Designing a nanobody against a MazG-like protein

The surface covered by this nanobody was a helical face of a MazG-like family protein from Carboxydocella. It combined aromatic and aliphatic side chains with small alanines and glycines, and with charged lysines and glutamates. The binding effects described here were predicted by evaluating modelled interfaces, so neither structures nor outcomes were measured.

Target sequence: MNKEDLLNETMASLAEYLPKLIAGCQKIAEQFHTADEASAMQLLPAAIEGLEWVITAVSELQKFGLLTEIDPSKLTMHFSELESALANRDYILLGDLLEYEIVPVLEEWLDN

Starting nanobody: EVQLVESGGGLVQAGGSLRLSCVASGIGSGIYDVAWYRQPPGNERDWVATIGIGSTSYADSVKGRFTVSRDNAKNTLYLQMNSLEPEDTATYYCWDIFGDIWGQGTLVTVSS

This is the structural model for those sequences.
Amino acid sequence: MNKEDLLNETMASLAEYLPKLIAGCQKIAEQFHTADEASAMQLLPAAIEGLEWVITAVSELQKFGLLTEIDPSKLTMHFSELESALANRDYILLGDLLEYEIVPVLEEWLDN
Amino acid sequence: EVQLVESGGGLVQAGGSLRLSCVASGIGSGIYDVAWYRQPPGNERDWVATIGIGSTSYADSVKGRFTVSRDNAKNTLYLQMNSLEPEDTATYYCWDIFGDIWGQGTLVTVSS
């Protein structure tokens, strides 16, 4: 696969996946906030993988001058608190982080 | 809403092969984070494999024998099952992780 095809495929995947990841994060946050922690914990690993993938995809595209107005650190800055909340089983905080910190960043990225 | 429909189940002799399909339909139905689960008769659902946005993973019991793949043009996830054993007998389900939507299941019976 040549470089141009890889860039196009990554842009297309990012555009299609972001709305799904946002919806997933919102659903997980609602599950945490309504004490359905078992359901939330079942979905959370896929969402974390998705967040990591989106950061990697954005960073890769930026190497070629695309998406230069997006700042990946606005998303990654929340990862240590997510990890800590998970370790502490602070489910309300996990929901808050997803809904009020993570989702708004992803929504901003979607508009690009 | 997303709908998932599994197909391809049936009766097969031990050592044989079978390919299951999971067709997704509805708004936002792209195949990005979908898992295969199976429920042996009288038992709980067991994870089989996941096709995620950035990776594919398998349960230890099926590694090397089962392969997931997708056809985005047909919005279909496949589970190729080779070297089938009687313990693979189960109803197989696909699960849209972020939508929390399950298919109806397709029965696989492996005779000894």

Residues were numbered sequentially along each chain, without an antibody scheme. At the start, the binder's CDR1 lay against target E16, Y17 and K20, and its CDR2 against Y17, E49 and W53. CDR3 covered target Q42 and L43, reached K27, and set its F98 among Y17, L21, G24, A46 and A47. Each step made one or two substitutions in the current lead and was compared with it.

Once G30N+G52L was made, the predicted interaction with the target was strengthened. In CDR1, G30 had offered target K20 only a backbone hydrogen bond, whereas N30 both hydrogen-bonded to the lysine and packed against it. In CDR2, L52 rested on target A46 and E49, where glycine had made no lasting contact. Either new side chain could have supplied the gain, and both were carried forward.

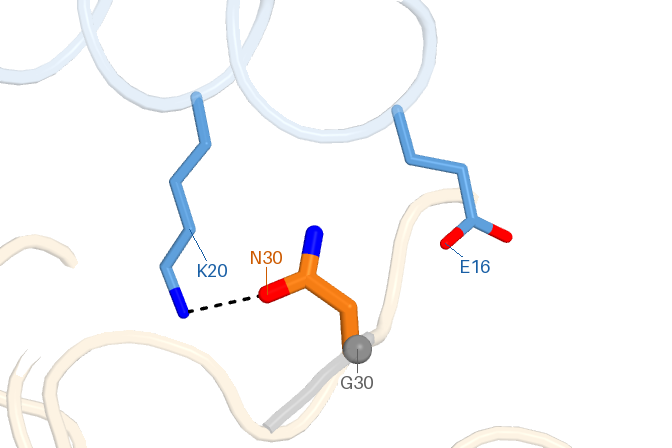
G30N beside target E16 and K20, with the old side chain in gray, the new one in orange and target residues in blue. The close-ups each come from a single predicted structure, whose polar contacts are dashed; the text goes by what most predictions agree on, which may be fewer bonds.

What N30T+S55V did to predicted binding was reduce it sharply. Binder N30 had hydrogen-bonded to target K20, and S55 in CDR2 to E49, but the variant could not be placed reliably on the target. Threonine is shorter than asparagine and valine has no hydroxyl, so either polar contact may have suffered. The lead was unchanged.

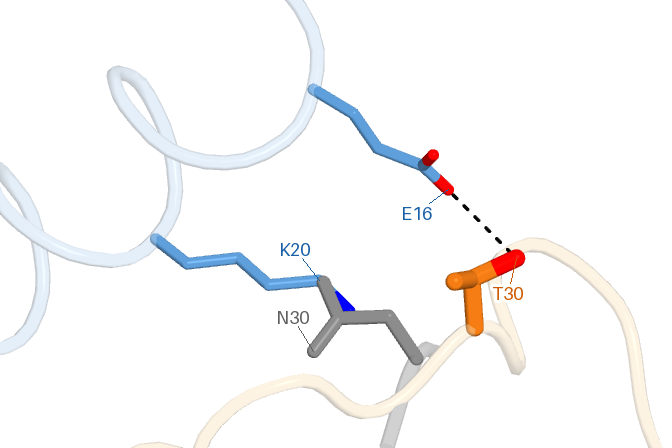
N30T with target E16 and K20.

When introduced into the binder, G54R+F98I impaired predicted binding and was set aside. R54 in CDR2 kept the backbone hydrogen bond to target E49 and added packing on E49, W53 and T56. I98, however, lost the phenylalanine's contacts with target G24, L43 and A47, which suggested that the smaller side chain cost more than arginine could repay.

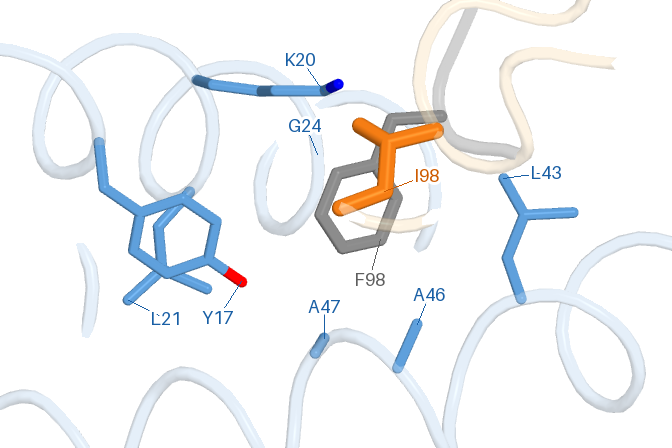
F98I among target Y17, K20, L21, G24, L43, A46 and A47.

With D33S in CDR1, the modelled interaction was severely undermined, and no dependable pose emerged. Binder D33 had packed against target Y17 and hydrogen-bonded to it. A carboxylate is a good acceptor for a tyrosine hydroxyl, and serine was probably too short to take over. The aspartate stayed.

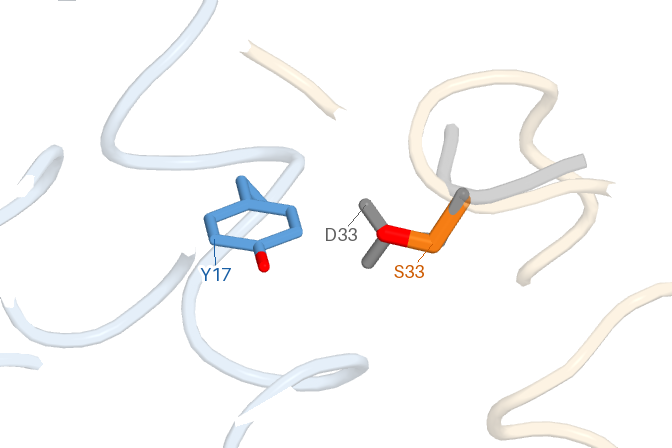
D33S next to target Y17.

The I53W+S55K variant greatly reduced expected binding and likewise lacked a trustworthy pose. Binder I53 had fitted against target Y17 and W53, where a tryptophan may have been too bulky, while lysine removed the serine hydroxyl beside target E49. The two effects could not be separated, and neither substitution was kept.

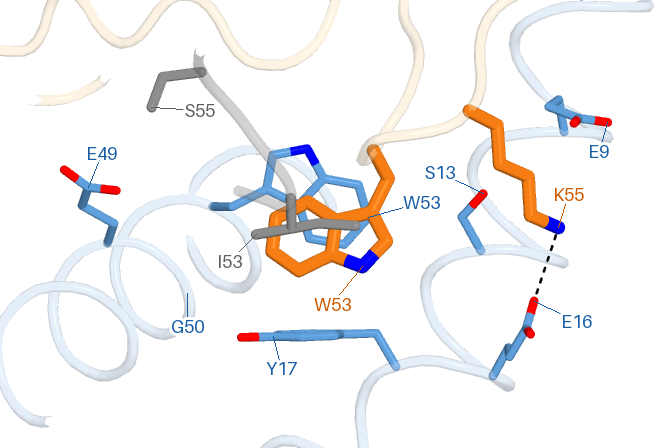
I53W+S55K with target E9, S13, E16, Y17, E49, G50 and W53.

Introducing Y32W+S55K badly impaired predicted binding, so the lead stood. In CDR1, W32 spread over target S13, E16, Y17 and K20 but lost the tyrosine's hydrogen bond to E16. K55 merely packed on target E49, without the serine's side-chain and backbone hydrogen bonds. Placing a positive charge near the glutamate had produced no salt bridge in the model.

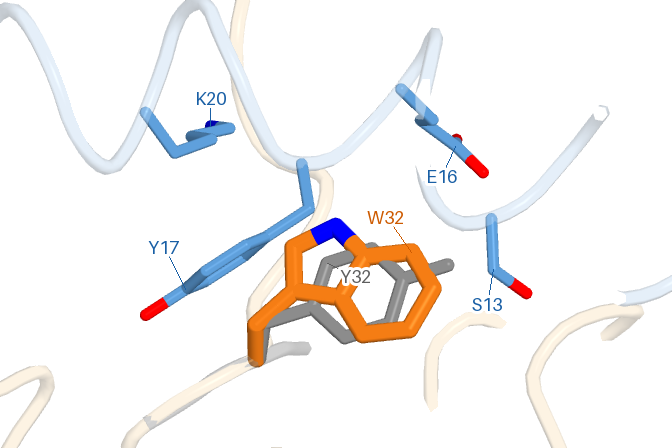
Y32W against target S13, E16, Y17 and K20.

Once G54A+F98I was made, the computed interaction was much weaker. Binder A54 kept the backbone hydrogen bond to target E49 and added packing there, but I98 gave up target L43, A47 and the backbone bond to K27. The pair was dropped. F98I had now lost with different partners, which cast suspicion on removing the ring.

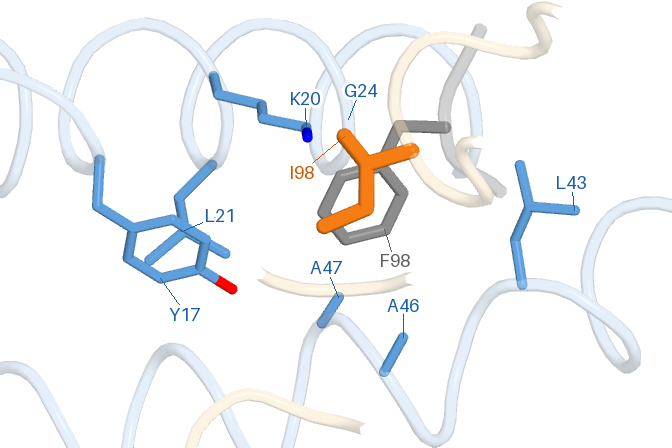
F98I with target Y17, K20, L21, G24, L43, A46 and A47.

What G54A+I97L did to predicted binding was improve it, and this became the current lead. A54 again laid its methyl group against target E49, and binder I53 now touched that glutamate too. In CDR3, L97 packed on target L43 as isoleucine had, although binder W95 and F98 lost contact with it. Neither substitution could be credited alone, but alanine was evidently acceptable at 54, further implicating F98I in the previous step.

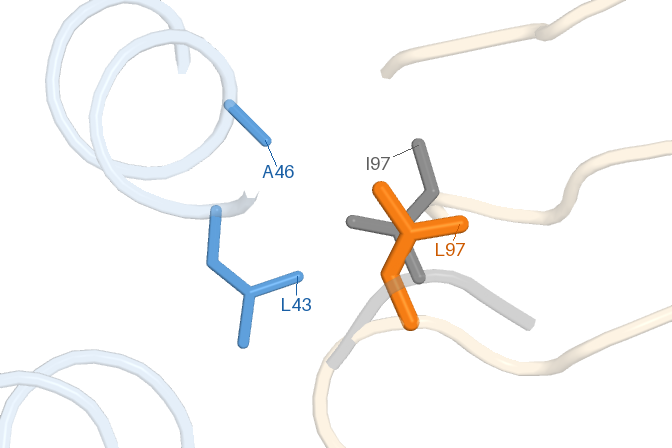
I97L near target L43 and A46.

In this new lead, S55A+L97H heavily impaired modelled binding and was not retained. Binder A55 only grazed target E49, losing the serine's hydrogen bonds, and A54 stopped packing there as well. H97 still met target L43, though a polar ring is a less natural partner for leucine. Both changes could have contributed.

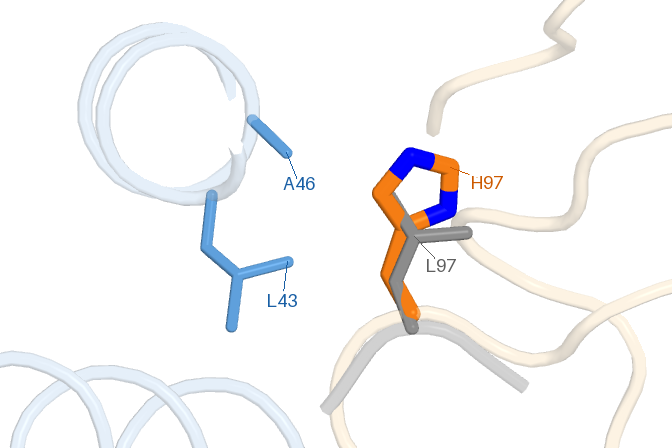
L97H beside target L43 and A46.

After I53V, the predicted interaction was about as strong as before. Binder V53 covered the same target residues as isoleucine, Y17, E49 and W53, so a slightly smaller branched side chain seemed sufficient. The hydrogen bond from binder Y32 to target E16 disappeared without evident cost. The lead kept I53.

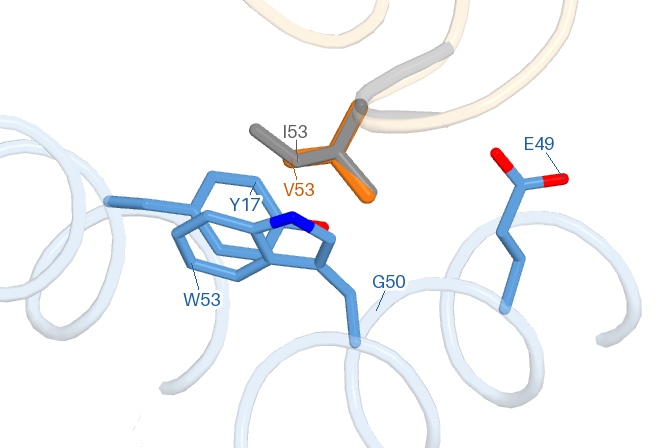
I53V among target Y17, E49, G50 and W53.

The I31L+L52P variant cut expected binding steeply and was discarded. In CDR1, I31 had only brushed target K20, and L31 made no persistent contact. P52 retained target E49 but lost A46, and binder I53 also lost its packing on E49. Proline, with its short reach and constrained backbone, may have disturbed CDR2.

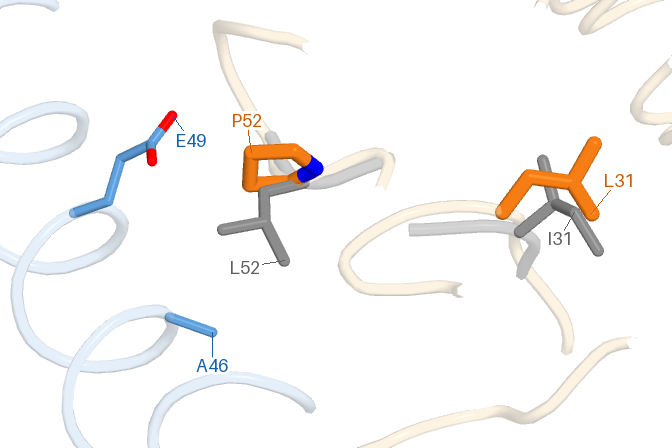
L52P+I31L with target A46 and E49.

When introduced alone, V34A improved predicted binding and was carried forward. This CDR1 valine had scarcely reached target K20, and alanine had no stable target contact. Elsewhere, binder W95 regained target L43, while N30 left E16 and switched to a backbone hydrogen bond with K20. The contacts did not clearly explain the gain, which may have been indirect.

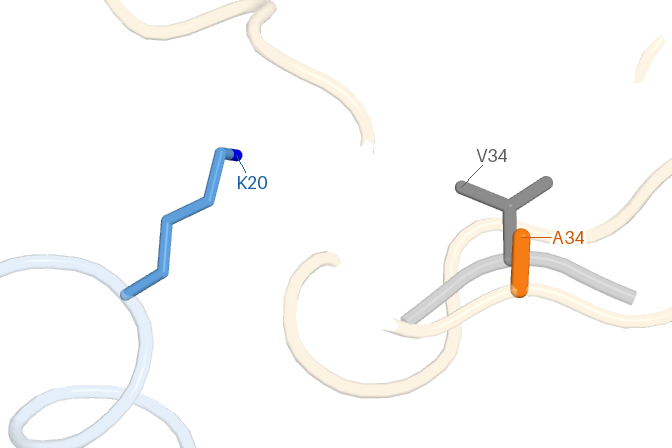
V34A near target K20.

Once F98V was made, the modelled interaction was drastically weakened, with no reliable pose. Binder F98 had covered target L21, G24, A46 and A47. Glycine and alanine leave room on a helix surface that a broad ring can fill, and valine probably left that space empty. This isolated substitution supported the earlier suspicion about position 98, and phenylalanine remained.

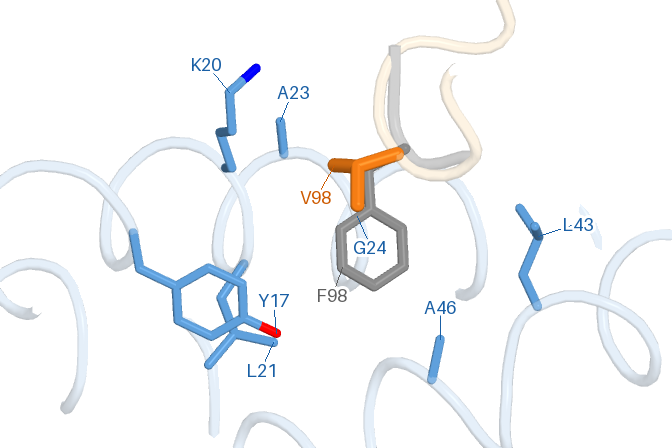
F98V laid onto the earlier design's pose, with target Y17, K20, L21, A23, G24, L43 and A46.

What I31L alone did to predicted binding was essentially nothing, and it was not adopted. Neither side chain held a steady contact with the target, although binder N30 and F98 gained contacts with target K20. Despite the slightly different background, this made L52P the likelier cause of the loss when the two were paired.

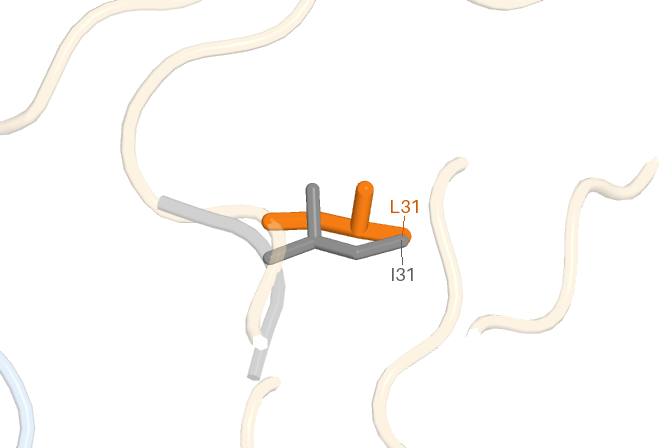
I31L, with no target residue close enough to be drawn.

Introducing I53L+A54G strongly impaired computed binding, leaving the lead in place. Binder L53 kept target Y17 and W53 but lost E49, and G54 retained neither the packing nor the backbone hydrogen bond there. Glycine had made that bond in earlier leads, so leucine's different branching may have helped to shift the loop.

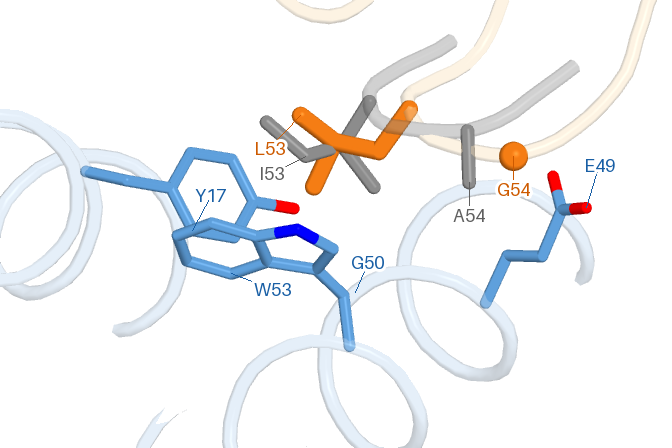
I53L+A54G with target Y17, E49, G50 and W53.

With L97T+F98L, the predicted interaction was far weaker, and the pair was rejected. Binder T97 made only glancing contact with target L43 and A46. L98 held on to A46 but lost L21, G24 and A47. CDR3 had thus surrendered much of its nonpolar contact, though the cost could not be divided between the positions.

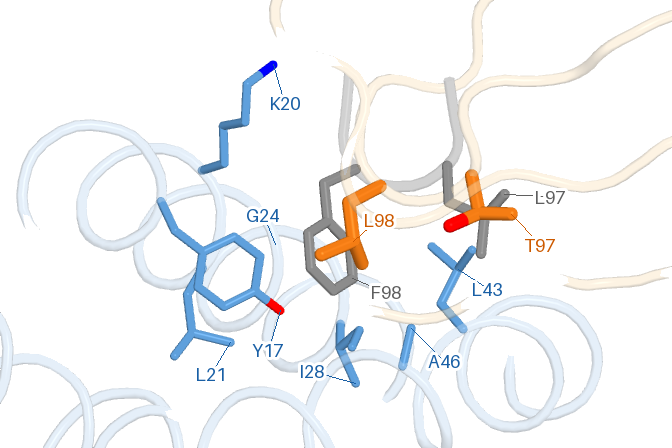
F98L+L97T with target Y17, K20, L21, G24, I28, L43 and A46.

The Y32W variant left expected binding about the same and did not replace the lead. Binder W32 packed on target S13, E16 and Y17, giving up the K20 contact and the hydrogen bond to E16. Either aromatic ring apparently served, which pointed to S55K as the main liability in Y32W+S55K, although that pair was tried on an earlier lead.

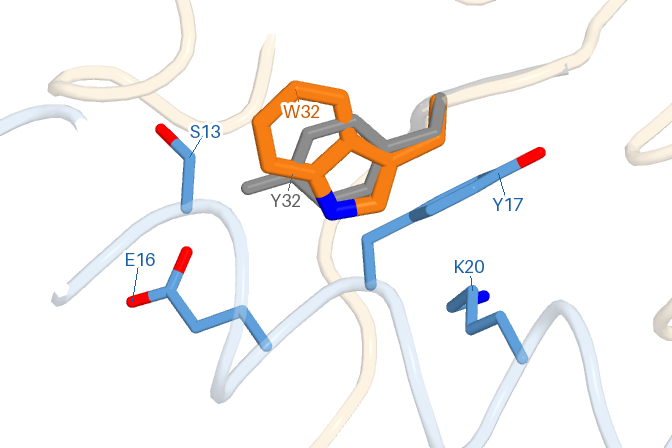
Y32W alongside target S13, E16, Y17 and K20.

The best design overall carried G30N+V34A+G52L+G54A+I97L and was predicted to bind far better than the start. Its confidently modelled interface also included salt bridges from binder D96 to target K20 and from D100 to K27, and a hydrogen bond from framework Y37 to target Q42.

Final nanobody: EVQLVESGGGLVQAGGSLRLSCVASGIGSNIYDAAWYRQPPGNERDWVATILIASTSYADSVKGRFTVSRDNAKNTLYLQMNSLEPEDTATYYCWDLFGDIWGQGTLVTVSS

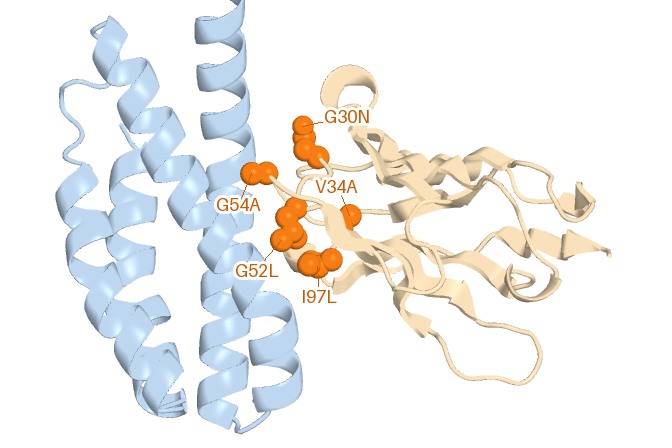
The whole final complex, with the target in pale blue, the binder in pale orange and side chains that differ from the start as orange spheres.

The predictions most clearly favored phenylalanine at binder position 98, over target L21, G24, A46 and A47, and aspartate at 33, hydrogen-bonded to target Y17. Around target E49 they favored a CDR2 with leucine at 52, isoleucine or valine at 53, alanine at 54 and serine at 55, although that evidence came mostly from paired substitutions. They also favored leucine at binder position 97 against target L43, asparagine at 30 near K20, an aromatic ring at 32 over E16 and Y17, and alanine at 34, away from direct contact. They argued against smaller aliphatic residues at 98 and serine at 33 and, less firmly, against replacing S55, proline at 52, tryptophan or leucine at 53, and polar residues at 97.